The site on Hfq, a bacterial RNA chaperone, poses a problem of mixed chemistry. It is made largely of strands and loops, where acidic and basic side chains lie among exposed backbone groups and a few hydrophobic residues. An antibody Fv has to satisfy these polar groups while finding nonpolar surface to bury. Nothing described here has been made or assayed, so every structure and every effect on binding is a prediction.

Target sequence: MVKTKINIQDQYLNNVRREKAQVSVRLVSGVDLEGSLKAFDNFCVVLKSGDTYHLLYKHAIESVRPFTPLKKFEAIYENF

Starting Fv: VH: EVQLVQSGGGLVKPGGSLRLSCAASGITISGAYMSWVRQAPGKGLEWVSVISSLGSTYYADSVKGRFTISRDNSKNTLYLQMNSLRAEDTAVYYCARRRGLHYPGKLGFYWGQGTLVTVSS VL: DIQMTQSPSSLSASVGDRVTITCRASQSIKGVFNWYQQKPGKAPKLLIYATKNLQSGVPSRFSGSGSETEFTLTISSLHPDDFATYYCQQYDASFRWTFGQGTKVEIK

Co-folded model of the target and the binder:
Amino acid sequence: MVKTKINIQDQYLNNVRREKAQVSVRLVSGVDLEGSLKAFDNFCVVLKSGDTYHLLYKHAIESVRPFTPLKKFEAIYENF
Amino acid sequence: EVQLVQSGGGLVKPGGSLRLSCAASGITISGAYMSWVRQAPGKGLEWVSVISSLGSTYYADSVKGRFTISRDNSKNTLYLQMNSLRAEDTAVYYCARRRGLHYPGKLGFYWGQGTLVTVSS
Amino acid sequence: DIQMTQSPSSLSASVGDRVTITCRASQSIKGVFNWYQQKPGKAPKLLIYATKNLQSGVPSRFSGSGSETEFTLTISSLHPDDFATYYCQQYDASFRWTFGQGTKVEIK
């Protein structure tokens, strides 16, 4: 028996990629990077920001906010 | 109060150079996305250039290789260096600033007052 | 590259009229979509940000809607102060901005 979807991180990131949503990533340093999610695994996210691909370590990511609410998770987004 | 105050415009001959300035007060430009937008007489708005939060720069094809966007964080000032100017570069130039998308409630687009650049023989 | 086309390019209207301006994008907008008002000799003024949100200080007679490739700006009852040119705008994570060609709203 599978518990409820306990991998919220993977579900969220998969929906970002599936919808081709663009996101603002806040790093724990306070830097905001805007980009498209290209890939992720358990430890890293690849974000295309402008013409540059960034390998971001998940432990340095504070939050991910889409430019517009994800259709599946719309209720959790703040208005702009 | 947030203000973007522009300077540096004027009349210049084709092939000449100008540097536009956009001084910010009441808000920082460090870590912001800053853009230049121009408007030729009687025409619509045209995006020119952007500098990203990390300092990456991007240009419209019409100005690529001739214009350079930069900023000086210590002076809280954005610049547009315009070289090899052409008659079609004649326009009012606006600087614009936005904060990133993590600011709840409001995505501020702040605009400077505009600076006229005239390129004419 | 995203092209945005506004319709109409111009219109004449009377005070009190309902005005609707449409902006169509050449591909689905994944970024942020905004509306600006511009009066002669002035910088553009942000009216609507992120499709539907009223900028602070903008009268409630302005509203925005739309998604994907079609967006609208509506003025429910035209005011003398609303005769201006209106631009749609989008930006995205490519950092490049795109403007529509503008819609001039004139007194009939």
């Amino acid at each position: 028996m599978v518990k409820t979807k306990i991998n919220i991180q993977d579900q969220y990131l998969n929906n970002v990629r599936r919808e081709k949503a663009q996101v603002s990533v806040r790093l724990v340093s306070g830097v905001d990077l805007e980009g498209s999610l290209k890939a992720f695994d358990n430890f890293c996210v690849v974000l295309k920001s402008g013409d540059t691909y960034h390998l971001l370590y998940k432990h340095a990511i504070e939050s991910v906010r889409p430019f517009t609410p994800l259709k599946k998770f719309e209720a959790i987004y703040e208005n702009f | 109060e947030v203000q973007l105050v522009q300077s540096g415009g004027g009349l210049v001959k084709p092939g000449g150079s100008l540097r536009l300035s956009c001084a910010a007060s009441g808000i920082t430009i460090s870590g912001a996305y800053m853009s230049w937008v121009r408007q030729a007489p009687g025409k619509g708005l045209e995006w020119v250039s952007v500098i990203s939060s990390l300092g990456s720069t991007y240009y419209a094809d019409s100005v690529k290789g001739r214009f350079t966007i930069s900023r000086d964080n210590s002076k809280n000032t954005l610049y547009l260096q315009m070289n090899s100017l052409r008659a079609e570069d004649t326009a009012v130039y606006y600087c614009a600033r936005r904060r990133g998308l993590h600011y709840p409630g409001k995505l501020g687009f702040y605009w400077g007052q505009g600076t006229l650049v005239t390129v004419s023989s | 590259d995203i092209q945005m086309t506004q319709s109409p390019s111009s219109l004449s209207a009377s005070v009190g009229d309902r005005v609707t301006i449409t902006c169509r994008a050449s591909q689905s907008i994944k970024g942020v979509f905004n509306w600006y008002q511009q009066k002669p000799g002035k910088a553009p003024k942000l009216l609507i940000y992120a499709t539907k949100n009223l900028q602070s200080g903008v009268p409630s007679r302005f509203s925005g809607s739309g998604s994907e490739t079609e967006f609208t700006l509506t003025i429910s009852s035209l005011h003398p102060d609303d005769f201006a040119t209106y631009y749609c705008q989008q930006y995205d994570a490519s950092f490049r901005w795109t403007f529509g060609q503008g819609t001039k709203v004139e007194i009939k």

Binder residues are marked HC (heavy chain) or LC (light chain) and numbered sequentially along each chain; unmarked residues belong to Hfq. In the starting model, HC Arg98, LC Arg96 and LC Glu68 form salt bridges with Glu34, Asp51 and Lys71, respectively. HC Leu54 covers Val31 and Leu33, while HC Tyr58 and LC Phe95 meet the loop around Gly50. Each candidate is built from and compared with the incumbent, the best design up to that point.

## Candidate 1: HC H102R

HC His102, in CDR-H3, hydrogen-bonds to Ser24 and Ser63 and lies against Arg26 and Asp32. With arginine in its place, the candidate ranks about level with the starting design, which remains the incumbent. The arginine loses those hydrogen bonds and brings its positive charge close to Arg26. This looks costly, and the contacts do not explain why it is tolerated.

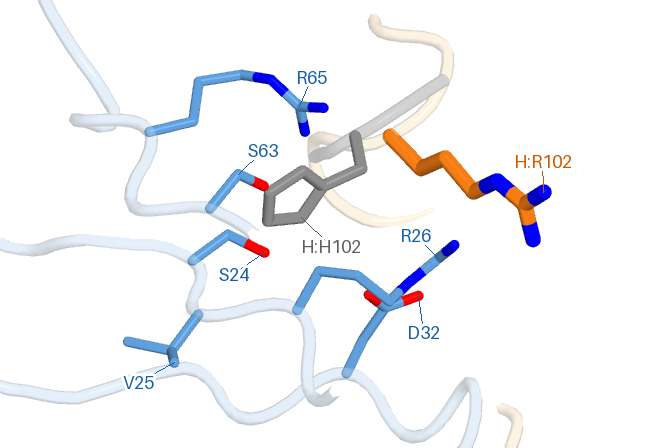
HC H102R near Ser24, Arg26, Asp32 and Ser63, with the old side chain in gray, the new one in orange and target residues in blue. Throughout, dashed lines are the polar contacts of just the one model drawn; some don't hold up in repeat predictions, and the text doesn't count them.

## Candidate 2: LC G31S + Y49H

LC Gly31, in CDR-L1, only grazes Gln22, Phe67 and Thr68, and the framework residue LC Tyr49 has no lasting contact with Hfq. The pair scores below the incumbent and is dropped. Neither new side chain gains a firm contact. LC Tyr91 reaches Phe67, but packing is lost between HC Tyr58 and Asp51, HC His102 and Asp32, and LC Lys30 and Gln22. The loops may have shifted, though either mutation could be responsible.

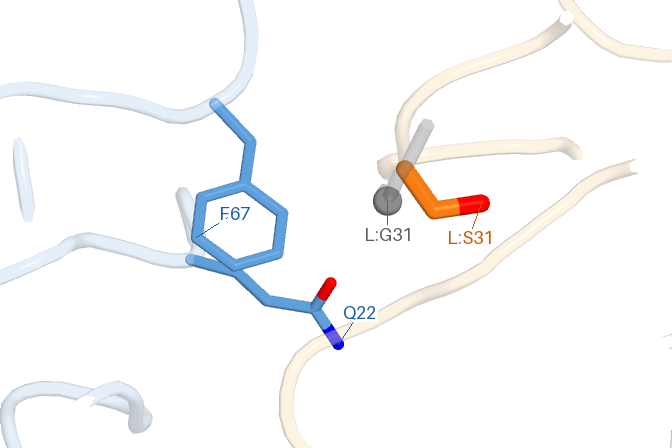
LC G31S beside Gln22 and Phe67.

## Candidate 3: HC L101G

HC Leu101, in CDR-H3, rests against Ser24, Arg65 and Phe67, and its backbone hydrogen-bonds to Arg65. Removing the side chain leaves the ranking essentially unchanged, and the incumbent stays. Glycine merely brushes Asp32 and Arg65, and HC His102 slips off Asp32. The leucine apparently contributes less in this background than its contacts suggest.

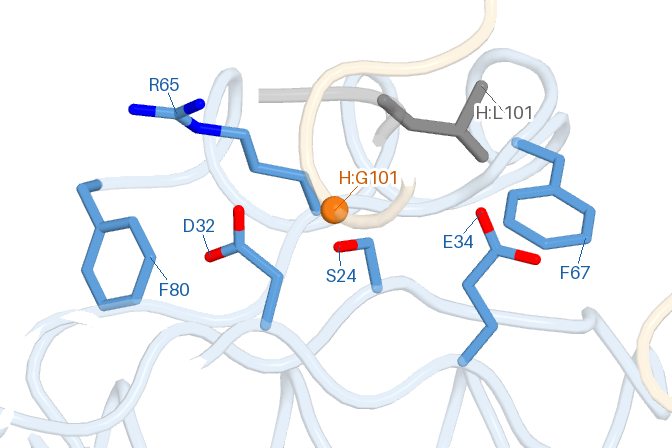
HC L101G among Ser24, Asp32, Arg65 and Phe67.

## Candidate 4: LC V32I

LC Val32, in CDR-L1, sits against the ring of Phe67. Isoleucine is predicted to strengthen binding, and this candidate becomes the incumbent. The contact partner is the same, so the likely benefit is fuller coverage of the ring by a side chain that is one carbon larger and still beta-branched. HC Leu101 also shifts toward Glu34, giving up its contact with Ser24 and its backbone bond to Arg65.

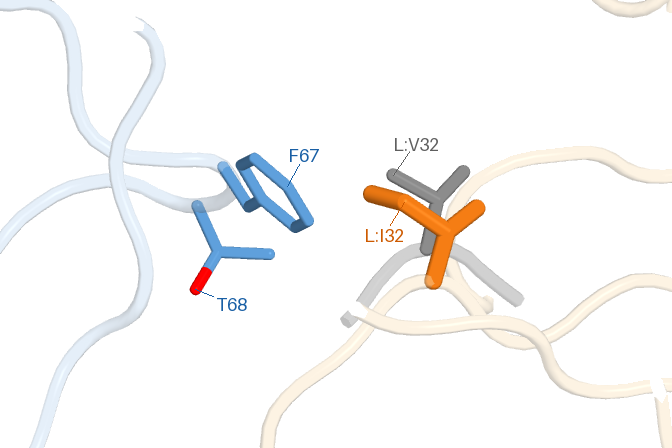
LC V32I next to Phe67 and Thr68.

## Candidate 5: HC L101V

HC Leu101 now touches Glu34 and Phe67. Shortening it to valine is computed to be neutral, so leucine is retained. Valine keeps Phe67 and exchanges Glu34 for Ser24 and Arg65. Like the glycine result, this suggests that the position is permissive about size.

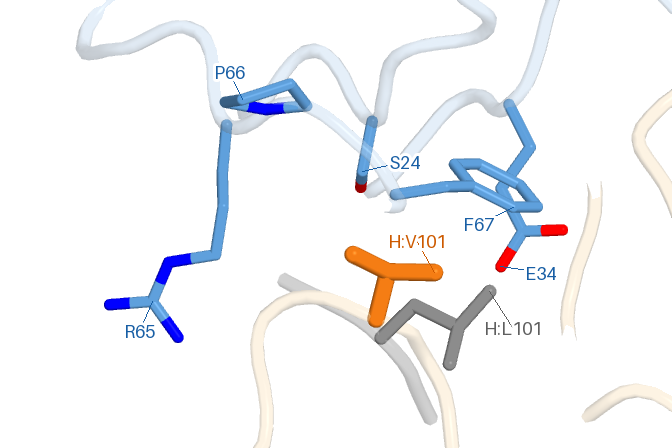
HC L101V with Ser24, Glu34, Arg65 and Phe67.

## Candidate 6: HC Y33K

HC Tyr33, in CDR-H1, lies against Glu34. The lysine variant ranks lower and is set aside. Lysine still touches Glu34 but forms no salt bridge, and HC Leu101 returns to Ser24 and Arg65. Glu34 already has a partner in HC Arg98, so the mutation probably sacrifices a broad, rigid ring for a charge with little to do.

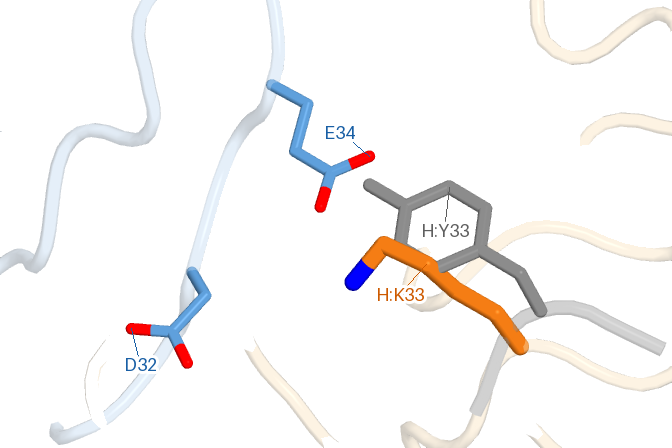
HC Y33K near Asp32 and Glu34.

## Candidate 7: HC A32S

HC Ala32, in CDR-H1, makes no consistent contact with Hfq. The serine candidate scores above the incumbent and replaces it, carrying LC V32I along. Serine does not reach the target either, and HC Leu54 loses its contact with Leu33, so the contacts do not account for the gain. An effect of the hydroxyl on the shape of the loop is possible.

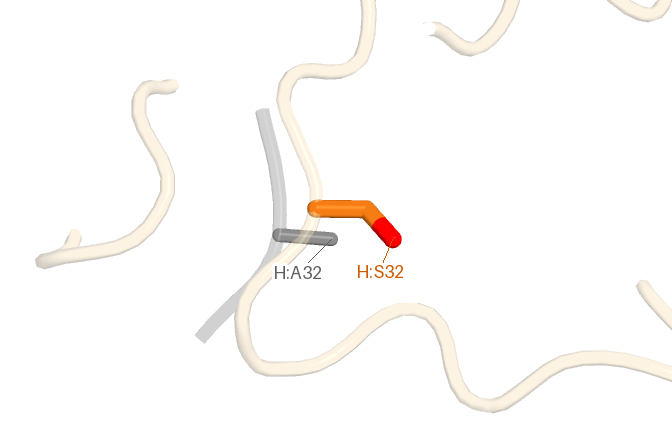
HC A32S, with no target residue close enough to be drawn.

## Candidate 8: HC L101V

In this background, HC Leu101 contacts Glu34 and Phe67 and makes a backbone hydrogen bond to Glu34. Valine again ranks on a par with leucine and is not adopted. It keeps the backbone bond and Phe67, and HC Leu54 regains Leu33. However, HC His102 loses a backbone bond to Arg65, and HC Tyr103 releases Arg26. These changes may roughly cancel.

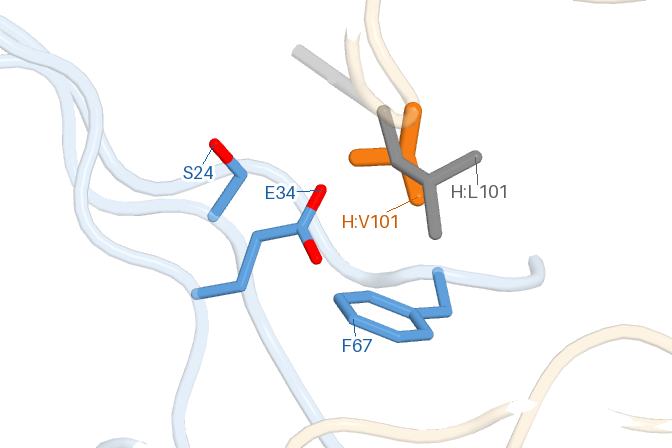
HC L101V beside Ser24, Glu34 and Phe67.

## Candidate 9: LC D92R

LC Asp92, in CDR-L3, has only glancing contact with Gln22 and Phe67. Reversing its charge is computed to be highly unfavorable, and the incumbent stands. The complex can no longer be modelled with confidence, so there are no new contacts to interpret. Arginine may be too bulky here, or it may upset the charge balance of a light chain that already presents LC Lys30 and LC Arg96. A residue with little direct contact can evidently be sensitive to mutation.

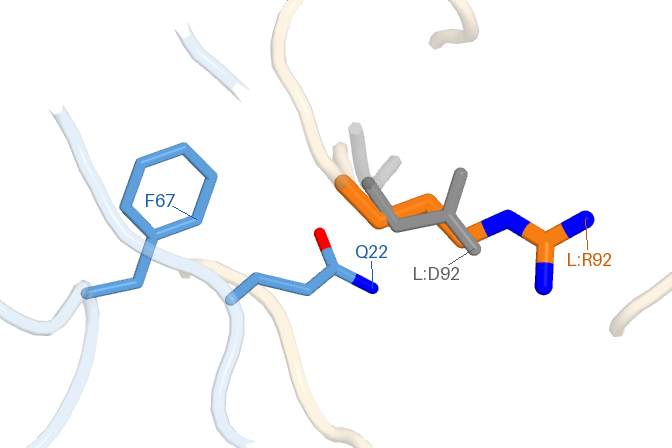
LC D92R near Gln22 and Phe67.

## Candidate 10: LC K30Y

LC Lys30, in CDR-L1, hydrogen-bonds to the backbone of Glu19 and lies along Lys20 and Gln22. Tyrosine makes no appreciable difference to the ranking, and lysine stays. The ring keeps only the Lys20 contact, while HC His102 loses touch with Val64. The bond to Glu19 seems replaceable, perhaps because water competes for it.

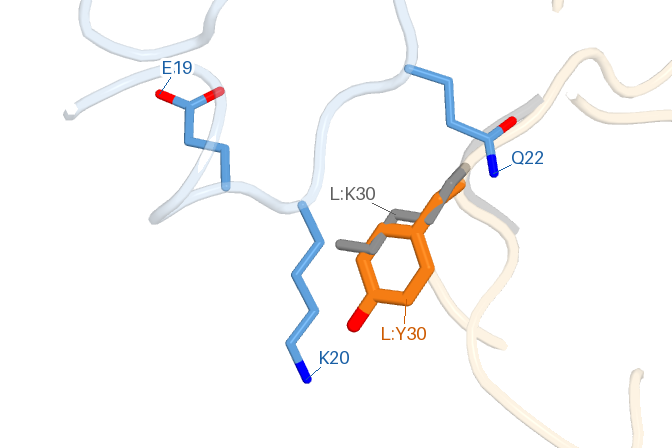
LC K30Y with Glu19, Lys20 and Gln22.

## Candidate 11: HC S53N + L101V

HC Ser53, in CDR-H2, is by now only just within reach of Asp32, while HC Leu101 contacts Phe67 and Glu34 and bonds to the latter through its backbone. Together, the mutations are predicted to strengthen binding, and both enter the new incumbent.

HC Asn53 hydrogen-bonds to the Asp32 backbone, restoring a link that serine made in the starting model, and HC Val101 preserves the leucine's contacts. HC Leu54 recovers Leu33, and HC His102 gains a hydrogen bond to Arg65 while leaving Val25, Arg26 and the Ser24 backbone. Since HC L101V alone is neutral in the same background, the longer reach of asparagine is the likelier cause, although the two mutations may cooperate.

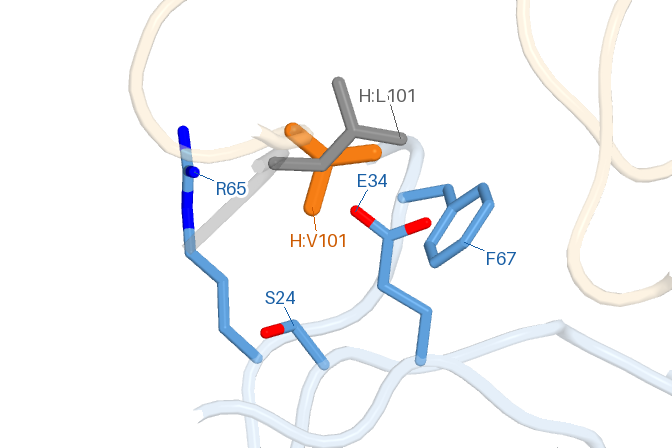
HC L101V among Ser24, Glu34, Arg65 and Phe67.

## Candidate 12: LC A93T

LC Ala93, in CDR-L3, fits against Gln22 and Gly35, with its backbone hydrogen-bonded to Gln22 and to the Gly50 backbone. Threonine scores about the same and is not carried forward. It retains these interactions, adds a side-chain hydrogen bond to Gln22, and touches Glu34 and Phe67, while HC Val101 loses its packing with Glu34. The cost of burying a hydroxyl may offset the added contacts.

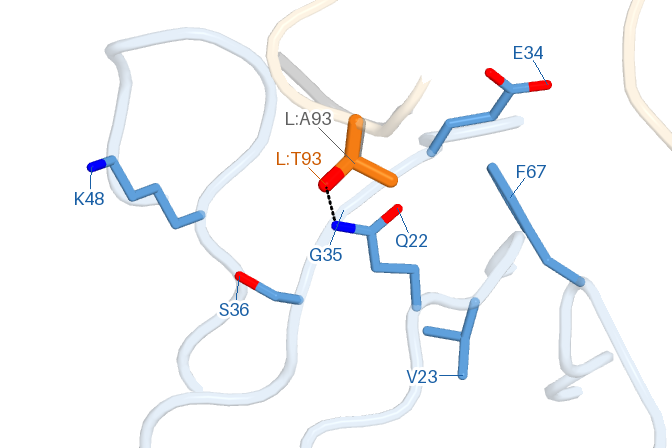
LC A93T surrounded by Gln22, Glu34, Gly35 and Phe67.

## Candidate 13: HC S52N + K106E

Neither HC Ser52 in CDR-H2 nor HC Lys106 in CDR-H3 engages Hfq consistently. The double mutant ranks alongside the incumbent, which is kept. The new side chains also stay clear of the target. Among other shifts, HC Tyr33 gains a hydrogen bond to Glu34, while HC Leu54 leaves Val31 and HC His102 loses its bond to Arg65. Both positions may be tolerant, though opposing effects cannot be excluded.

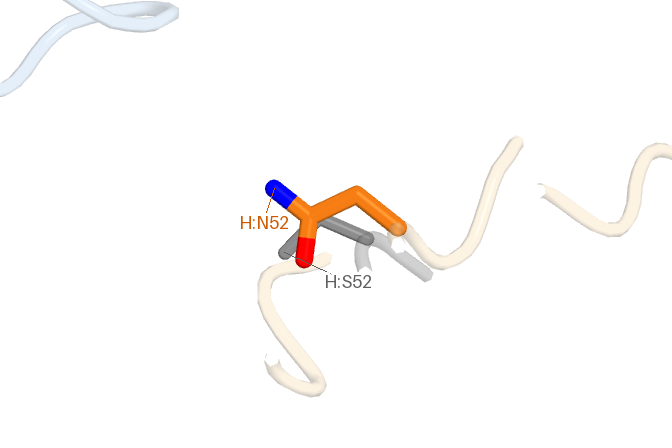
HC S52N, with no target residue near enough to appear.

## Candidate 14: LC G31R

LC Gly31 skims Gln22, Phe67 and Thr68. Arginine here is predicted to weaken binding, so glycine remains. The long side chain finds no firm partner. Despite some added packing elsewhere, the neighboring LC Lys30 loses its bond to Glu19, HC Leu54 leaves Val31, and HC Val101 loosens from Glu34. Both candidates that replace this glycine rank lower, which suggests that the loop needs its flexibility or small size, although only arginine is tried alone.

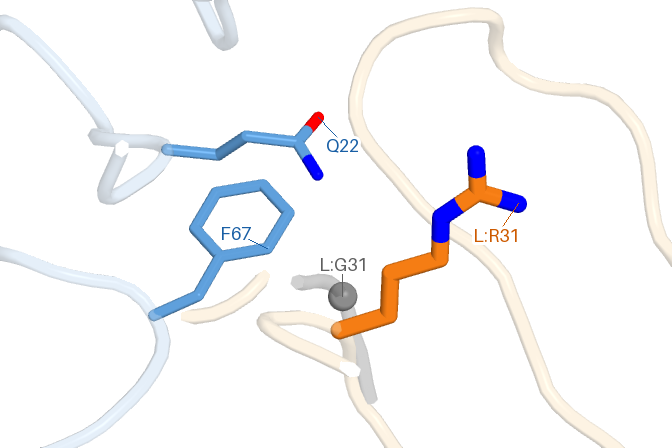
LC G31R beside Gln22 and Phe67.

## Candidate 15: HC Y33F + LC F95W

HC Tyr33 rests against Glu34, and LC Phe95, in CDR-L3, covers Ser49 and Gly50. The combination scores below the incumbent and is not kept. HC Phe33 holds its contact, and LC Trp95 keeps its own while adding packing and a hydrogen bond to Glu34. However, HC Val101 loses its hold on Glu34, and HC Leu54 leaves Leu33. The larger ring may crowd Glu34, or the tyrosine hydroxyl may matter; this pair cannot separate the two.

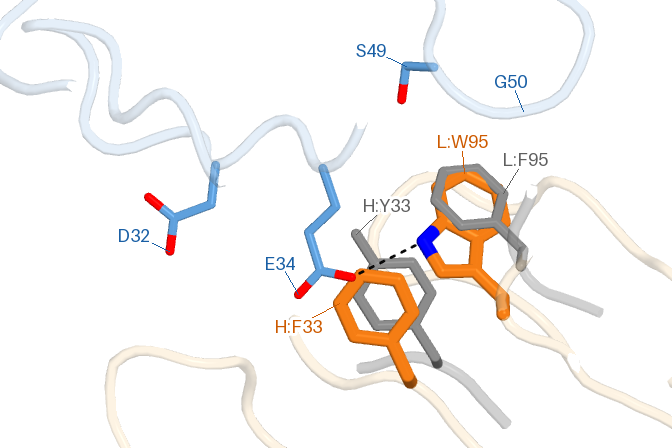
HC Y33F and LC F95W with Asp32, Glu34, Ser49 and Gly50.

## The resulting design

The best design is candidate 11, which carries LC V32I and HC A32S + S53N + L101V. It ranks far higher than the start, and its interface is predicted with confidence.

Final Fv: VH: EVQLVQSGGGLVKPGGSLRLSCAASGITISGSYMSWVRQAPGKGLEWVSVISNLGSTYYADSVKGRFTISRDNSKNTLYLQMNSLRAEDTAVYYCARRRGVHYPGKLGFYWGQGTLVTVSS VL: DIQMTQSPSSLSASVGDRVTITCRASQSIKGIFNWYQQKPGKAPKLLIYATKNLQSGVPSRFSGSGSETEFTLTISSLHPDDFATYYCQQYDASFRWTFGQGTKVEIK

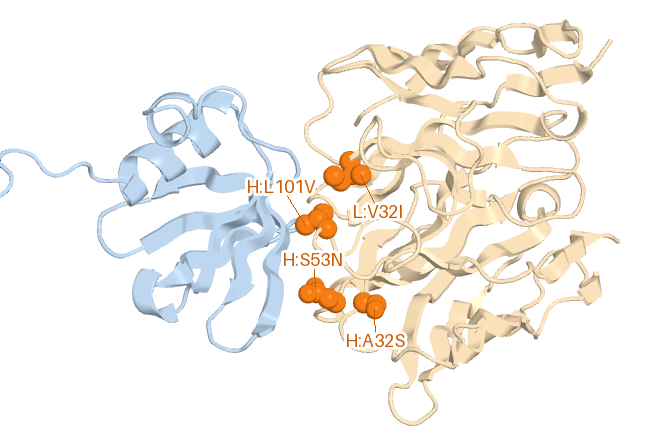
The whole final complex, with Hfq in pale blue, the binder in pale orange and side chains that differ from the start as orange spheres.

## What Hfq asks of a binder

The predictions favor close hydrophobic coverage of Phe67, with isoleucine at LC 32, and a side chain able to hydrogen-bond to the Asp32 backbone, such as asparagine at HC 53 alongside HC Val101. They also favor tyrosine at HC 33 against Glu34 and, for reasons that remain unclear, serine at HC 32. LC 93 anchors to Gln22 and Gly50 through its backbone, and alanine suffices there.

The modelled interface further rests on basic residues at HC 98 and LC 96 for Glu34 and Asp51, an acid at LC 68 for Lys71, leucine at HC 54 over Val31 and Leu33, and aromatic rings at HC 58 and LC 95 around Gly50. None of these is mutated alone, so their individual importance is unknown. HC 101, HC 102 and LC 30 touch the target but tolerate the single substitutions tried.

The predictions argue most strongly against arginine in place of LC Asp92. They also disfavor replacing LC Gly31, putting lysine at HC 33, and combining HC Y33F with LC F95W. They give no general reward for extra contacts or added positive charge, and instead favor modest changes in side-chain size and reach.